The binder covers a patch of strands and neighboring loops on a DUF6527 family protein from Acinetobacter. On this surface, aromatic and aliphatic side chains lie among acidic ones, offering both oily area to bury and polar groups to pair with. The binder is a nanobody, numbered sequentially along its chain rather than by an antibody scheme.

Target: MKVQDFDGWYEHKCPGCNELHFIAVDEPFENGQQWTFNRDVNKPTFSPSINIVGKCHYFIKDGFIQYCSDSKHELAGQTIELPDMG

Starting nanobody: QVQLVESGGGLVQAGGSLRLSCAASGLTFHYYNTGWFRQAPGKEREFVAAILPNYITDYADSVKGRFTISRDNSKNTQYLQMNSLKPEDTAVYYCAARSIRRRYDTEGYDYWGQGTQVTVSS

This is the structural model for those sequences.
Amino acid sequence: MKVQDFDGWYEHKCPGCNELHFIAVDEPFENGQQWTFNRDVNKPTFSPSINIVGKCHYFIKDGFIQYCSDSKHELAGQTIELPDMG
Amino acid sequence: QVQLVESGGGLVQAGGSLRLSCAASGLTFHYYNTGWFRQAPGKEREFVAAILPNYITDYADSVKGRFTISRDNSKNTQYLQMNSLKPEDTAVYYCAARSIRRRYDTEGYDYWGQGTQVTVSS
Repeated sequence: MKVQDFDGWYEHKCPGCNELHFIAVDEPFENGQQWTFNRDVNKPTFSPSINIVGKCHYFIKDGFIQYCSDSKHELAGQTIELPDMG
Repeated sequence: QVQLVESGGGLVQAGGSLRLSCAASGLTFHYYNTGWFRQAPGKEREFVAAILPNYITDYADSVKGRFTISRDNSKNTQYLQMNSLKPEDTAVYYCAARSIRRRYDTEGYDYWGQGTQVTVSS
């Protein structure tokens, strides 16, 4: 599976940042941000984009991570398949 | 065993800058809210800034625009950049961590450092 439930949030590997990120789905973040999720852990789609300001900006669609050009790493502007969580 | 170790405190003139660091062992910051608190002599400990998962930040009104919290999860370290320092910023500054599994619990943080003294002279 490419995303894993974490108490109402989902986490995924970010190859660009080489770390895990959270996405708030069933429970919002403390700042009120919350995303929609297609409930497919093997081909996940979240909406809207995920923006970690100054670090990483991307969409996740059909199991692919689509990095926006303003991401602060070498995969900026590229689309790659999400790795499995393990 | 969890350990939080602050560094970077010192004496600085009003208007100056300092950068505090807090390195952690025995826990992984990715799964924690982490923050800075401060305590001036004769006062209660007060919130300064926090950084939450995905690097979401929160600040006390008294430091907004002057202080910047940051965190590098790969180094298990958080930082506090303090600019435009005022004498009223004089305090012992503490690093703190709270598990994100307690994100609906408004009670205090679970782990604390020993603190680092910041003194701002007029």

Every structure here is computed, as is every verdict on whether binding rises, falls or holds; nothing is measured. In the starting model, the nanobody's CDR1 loop lies against target F6, E11, L20 and F22. CDR2 spans target W9, E19, F22, I52, K55 and the loop from F29 to N31, while CDR3 reaches target F6, D7, W9, F22 and E30. Each round mutates the running best, initially this starting design.

Round 1 makes Y31F/Y55H/R103V/Y104R. Binder Y31, in CDR1, hydrogen-bonds to target E11, and Y55, in CDR2, to target E19. In CDR3, R103 holds the backbone of target D7, and Y104 grazes target E27. Of the two designs, the running best is predicted to be the far better binder. F31 lacks the hydroxyl for target E11, H55 keeps its hydrogen bond but leaves target I52, and V103 releases target D7 and W9. Binder R101 also loses its salt bridge to target D7. Any of these losses could contribute.

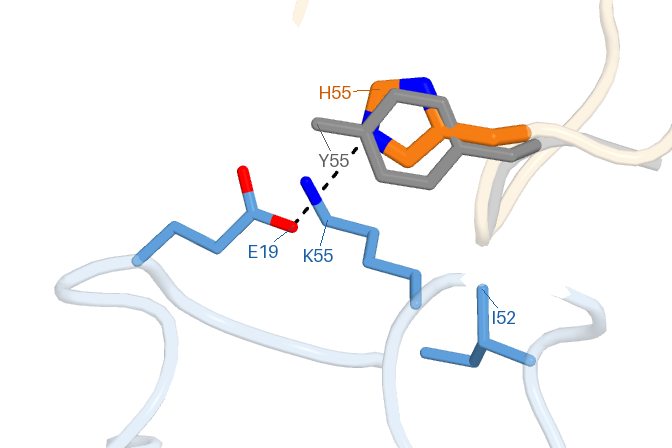
Y55H beside target E19, I52 and K55, with the old side chain gray, the new one orange and target residues blue. The close-ups each come from a single predicted structure, whose polar contacts are dashed; a bond that most other predictions lack is treated as absent in the text.

Round 2 tries D58E, at a CDR2 position with no lasting target contact. With it in place, the nanobody is expected to bind about the same, and the running best stays. Glutamate makes no steady contact either, so lengthening the side chain while keeping its charge probably matters little here.

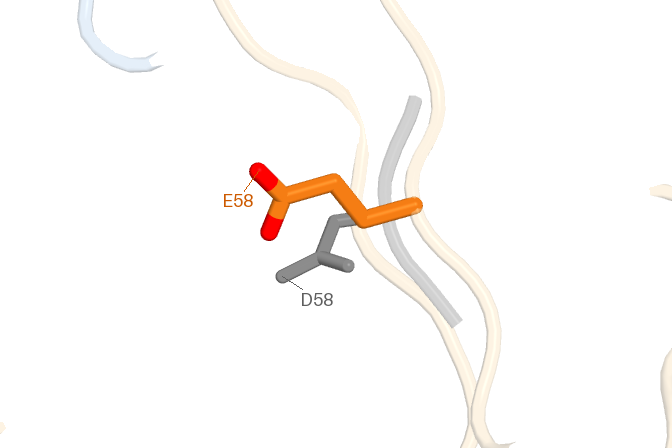
D58E, with no target residue near enough to draw.

Round 3 makes P53Y in CDR2, where the proline rests against target W9 and F22. The predicted grip tightens, and the variant becomes the running best. Tyrosine keeps both contacts, adds target F29 and hydrogen-bonds to the backbone of target E30. Binder H30 gains hydrogen bonds to target E11 and the L20 backbone, although binder N54 leaves target F22. Fuller aromatic packing and a better seated CDR1 may both help.

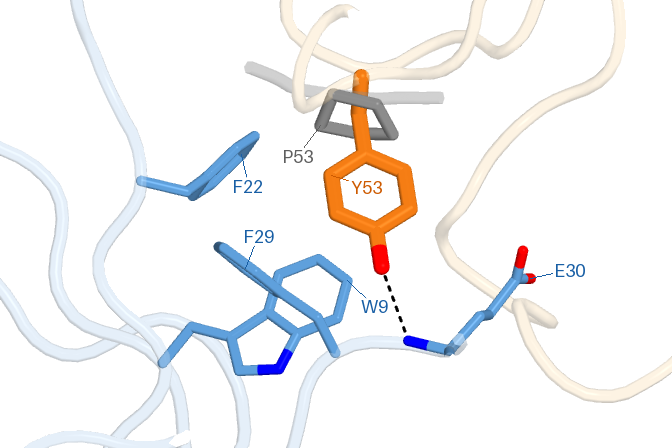
P53Y with target W9, F22, F29 and E30.

Round 4 combines Y31L/Y53F/Y55R/R101G. The three binder tyrosines hydrogen-bond to target E11, the E30 backbone and E19, respectively, and R101 in CDR3 lies against target F6. The prediction favors the running best by a wide margin. The variant cannot be placed reliably on the target, so its contacts are unknown. Removing three hydroxyls and a long side chain may strip away too many anchors at once.

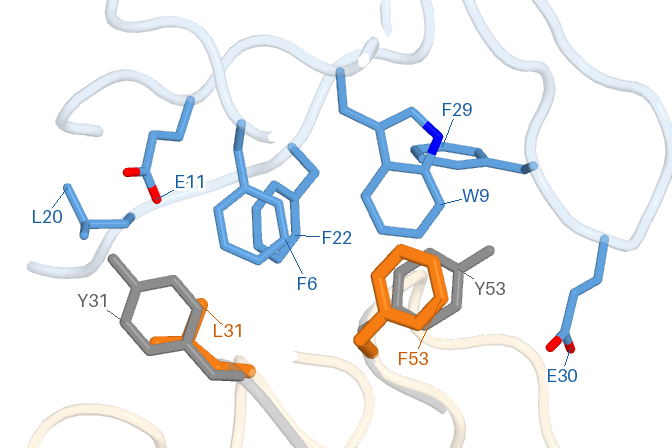
Y53F and Y31L near target F6, W9, E11, F22 and E30, with the variant laid onto the earlier design's pose.

Round 5 tests Y53L/N54G/Y109F. Binder Y53 sits among the target's aromatic rings, N54 touches target F29, and Y109 in CDR3 has no regular partner. This nanobody is predicted to bind far worse, and no dependable binding position emerges. Leucine cannot supply the tyrosine's hydrogen bond, but the three effects cannot be separated.

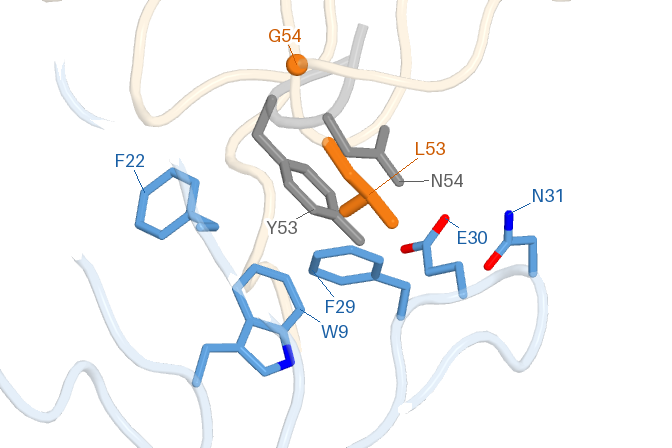
Y53L and N54G near target W9, F22, F29, E30 and N31.

Round 6 introduces H30W in CDR1. The histidine hydrogen-bonds to target E11 and the L20 backbone while nestling against target L20, H21 and F22. The modelled grip loosens greatly. Tryptophan touches only target E19 and L20, without either hydrogen bond, and binder Y53 loses its own. The site seems to suit a compact ring with two polar nitrogens better than a bulky one.

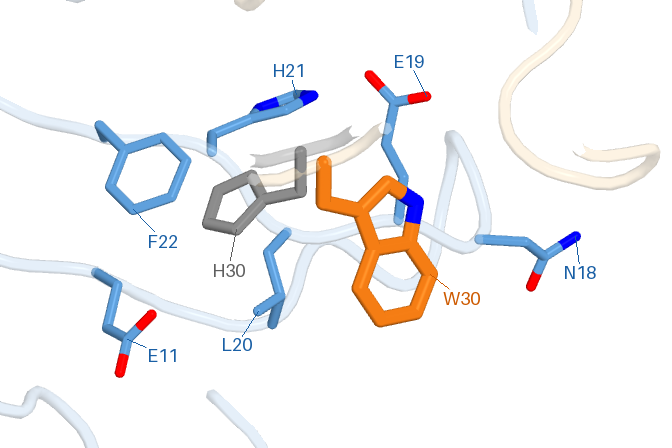
H30W with target E11, E19, L20, H21 and F22.

Round 7 makes Y53D, replacing the ring that contacts target W9, F22 and F29 and bonds to the E30 backbone. The running best is the better predicted binder. Aspartate retains the backbone bond but loses target F22 and brings a negative charge close to target E30. Binder Y55 also loses its bond to target E19. Charge repulsion in a largely aromatic setting is a likely cost.

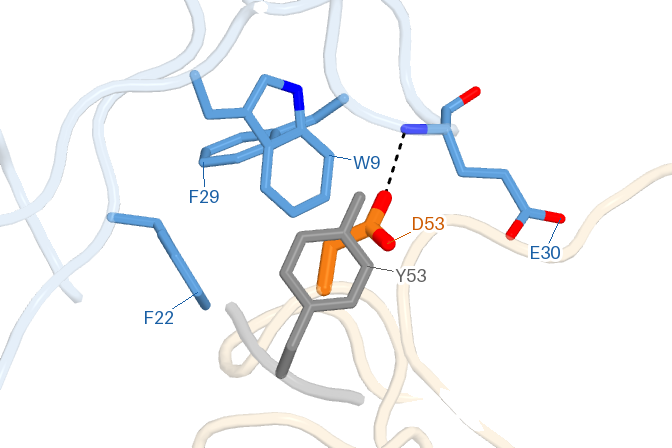
Y53D with target W9, F22, F29 and E30.

Round 8 tries Y31W/Y53M/Y55F, exchanging the tyrosines that bond to target E11, the E30 backbone and E19. With these mutations, computed binding is far worse, and the model finds no trustworthy arrangement for the pair. All three replacements are hydrophobic and lack the hydroxyl, which suggests that oily bulk alone is insufficient, though no single position can be blamed.

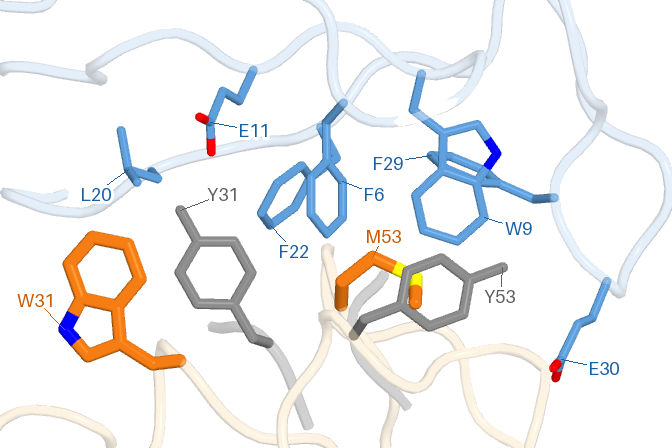
Y53M and Y31W near target F6, W9, E11, F22, F29 and E30.

Round 9 makes N54W/Y55W/I100L. Binder N54 touches target F29, Y55 meets target E19, I52 and K55, and I100 in CDR3 leans on target F6 and F22. The predicted hold weakens sharply. Yet W54 spreads across target F22, F29, W35 and I50 through I52, W55 still bonds to target E19, and L100 adds target W9. Meanwhile, binder H30 loses its bond to the target L20 backbone and Y53 leaves target F22. The added bulk may be displacing established contacts.

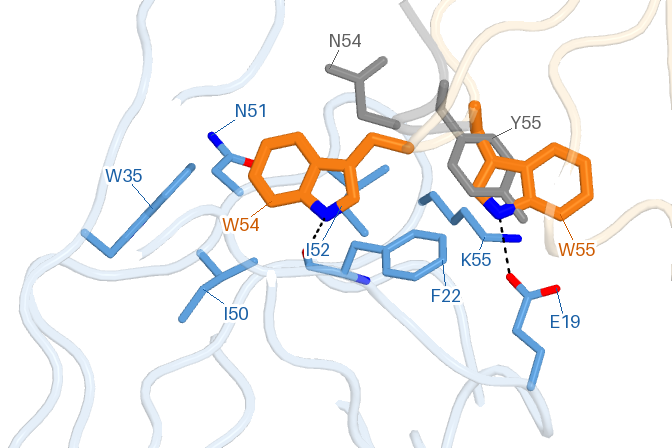
N54W and Y55W with target E19, F22, W35, I50, I52 and K55.

Round 10 tests N54G alone, removing the side chain that touches target F29. Between the two, the running best is predicted to bind much better. Glycine only brushes target I52. Its neighbors shift too: binder Y53 loses target F22 and the E30 backbone bond, and Y55 loses its bond to target E19. Glycine allows more backbone conformations, which may unsettle this loop when tyrosine occupies position 53.

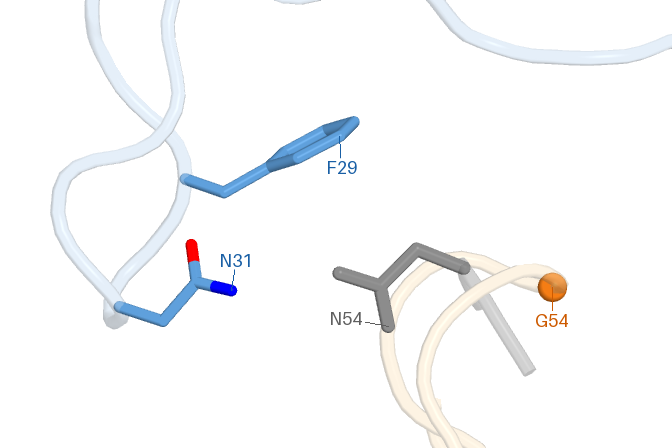
N54G near target F29 and N31.

Round 11 makes R101I, where the arginine lies against target F6. The nanobody is expected to bind far worse, and its placement becomes uncertain. That packing contact alone hardly explains the drop. However, the arginine pairs with target D7 in several other models, so a long, positive side chain may be useful here.

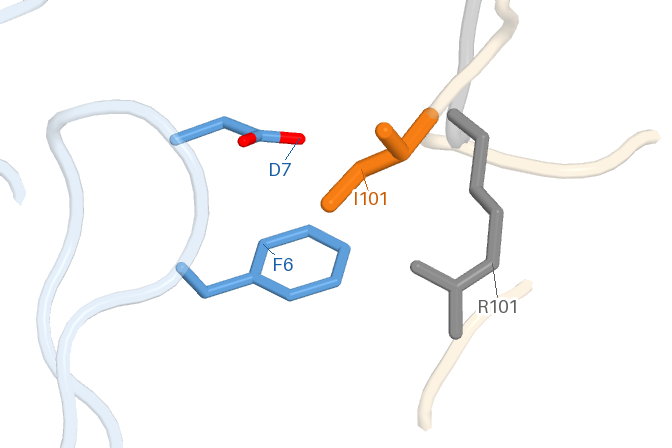
R101I near target F6 and D7, with the variant laid onto the earlier design's pose.

Round 12 combines Y53P/N54G/R103H/T106S. Binder Y53 contacts the target's aromatic rings and E30 backbone, and N54 touches target F29. In CDR3, R103 meets target W9 and the D7 backbone, while T106 has no steady partner. The computed grip strengthens, making this the running best. P53 rests on target W9 and F29, G54 skims F29, and neither H103 nor S106 engages the target. Binder L52 and I56 pick up target E30 and F29, respectively. Proline followed by glycine often favors a tight turn, which could explain why glycine fares differently than in round 10, but the accompanying mutations prevent firm credit.

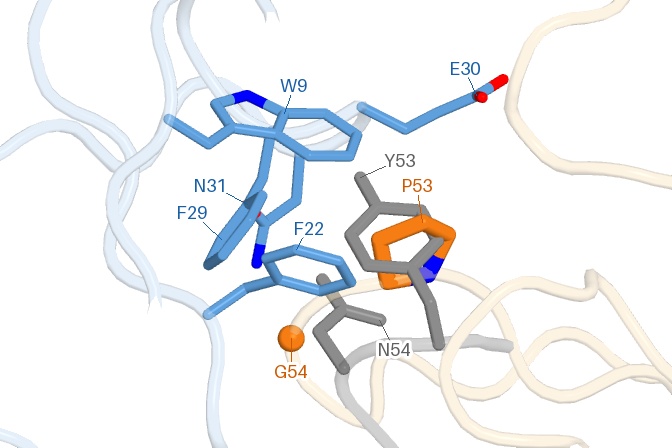
Y53P and N54G with target W9, F22, F29, E30 and N31.

Round 13 makes R98L/H103R/S106T, all at CDR3 positions currently without steady target contact. The better predicted binder is the variant, which takes over as the running best. None of the new residues holds the target either, so contacts do not explain the gain. Positions 103 and 106 are now back to their starting residues.

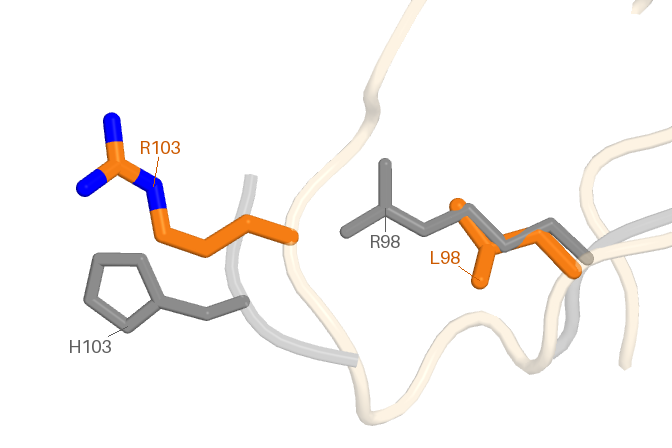
H103R and R98L, with no target residue near enough to draw.

Round 14 tries G54N, where the glycine only skims target F29. With asparagine restored, predicted binding is far worse. It bonds to the backbone of target F22 and touches F22, F29 and I52, but binder P53 loses target F29 and framework residue N73 loses target E19. Next to proline, glycine apparently lets the surrounding residues settle better, outweighing what asparagine adds.

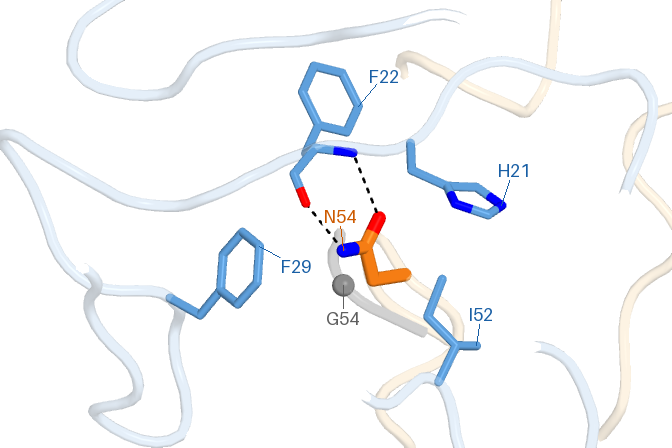
G54N with target H21, F22, F29 and I52.

Round 15 introduces R101H. Here the arginine both lies against target F6 and forms a salt bridge with target D7. The modelled grip slackens. Histidine gives up both for target W9, and binder P53 loses target F29. Shorter and mostly uncharged, histidine is probably a poor partner for the aspartate, a reading that also fits the isoleucine of round 11.

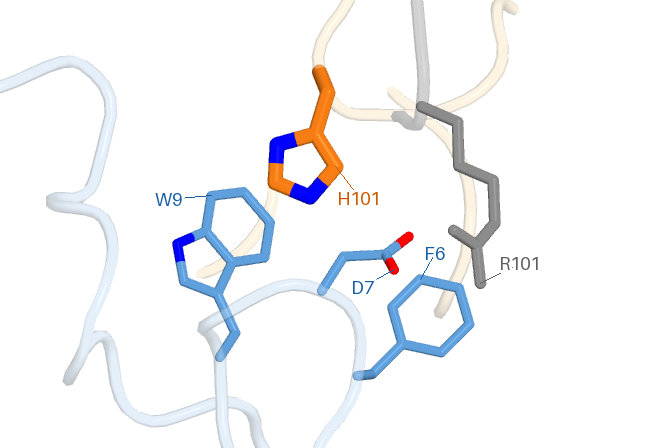
R101H with target F6, D7 and W9, with the old binder laid onto the new pose.

Round 16 makes L98R, at a position with no persistent target contact. Of the two, the running best has the better predicted binding. Arginine finds no partner either. Binder R103 regains target W9 and the D7 backbone, but R101 loses its salt bridge and P53 loses target F29. This isolates a benefit of leucine, perhaps an indirect one through the shape of CDR3.

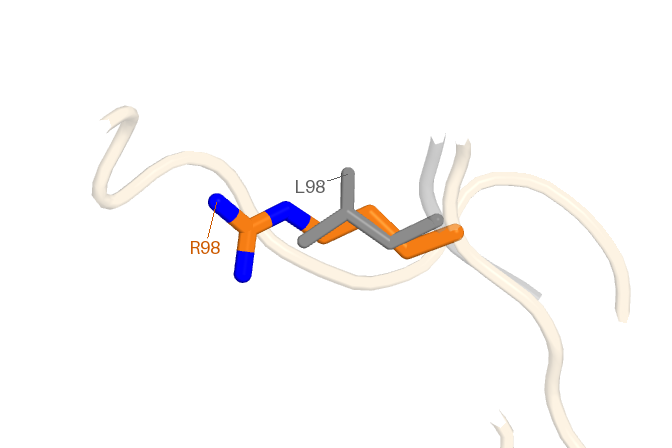
L98R, with no target residue near enough to draw.

Round 17 tests Y31V/G54I/I100V. Binder Y31 contacts target F6, E11 and F22, G54 grazes target F29, and I100 lies against target F6, W9 and F22. The variant is expected to bind far worse and has no convincing docked position. The valines may underfill the aromatic patch, and isoleucine may strain the CDR2 turn, but their shares are unknown.

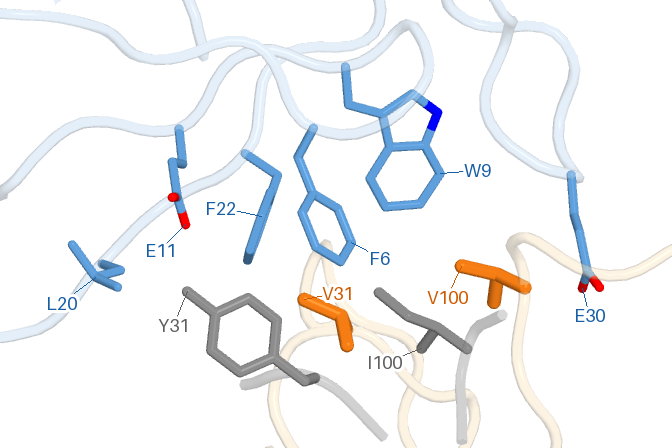
Y31V and I100V near target F6, W9, E11 and F22.

Round 18 makes L52Y/G54N/Y55E/I56L in CDR2. Binder L52 touches target E30, G54 brushes target F29, Y55 bonds to target E19, and I56 rests on target F29 and N31. The predicted grip is far weaker, with no reliable model of the complex. G54N was already costly alone, and glutamate at 55 could repel target E19.

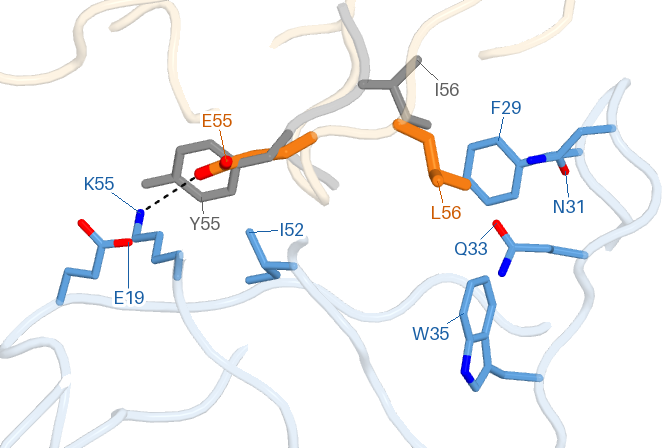
Y55E and I56L near target E19, F29, N31, I52 and K55.

The best design overall is the one from round 13. It differs from the start only by N54G/R98L, yet is predicted to bind far better, with a confidently modelled interface.

Final nanobody: QVQLVESGGGLVQAGGSLRLSCAASGLTFHYYNTGWFRQAPGKEREFVAAILPGYITDYADSVKGRFTISRDNSKNTQYLQMNSLKPEDTAVYYCAALSIRRRYDTEGYDYWGQGTQVTVSS

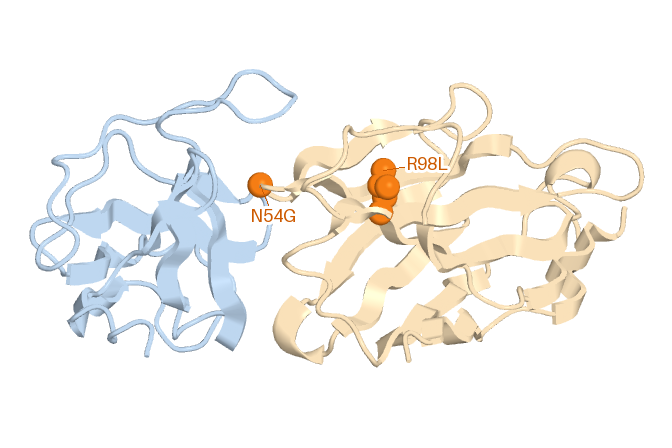
The whole final complex, with the target pale blue, the binder pale orange and side chains that differ from the start as orange spheres.

Against this target, the predictions favor hydrophobic packing bordered by polar groups that meet its acidic residues. Binder Y31, P53 and I100 together cover target F6, W9, F22 and F29, with L52 and I56 along the target's F29 to N31 loop. Binder position 30 favors a compact histidine that bonds to target E11 and the L20 backbone, and position 101 a long, positive arginine for target D7. Tyrosines at binder 31 and 55 supply hydroxyls to target E11 and E19, although they were only changed alongside other mutations. Framework N73 and S74 add backbone bonds to target E19.

The predictions also favor choosing binder positions 53 and 54 together: glycine at 54 suits a preceding proline but not a tyrosine. Leucine is preferred over arginine at binder 98 despite making no steady target contact. They disfavor tryptophan at binder 30, an acid at 53 beside target E30, shorter uncharged residues at 101, and added contacts in CDR2 that come at the expense of those around them.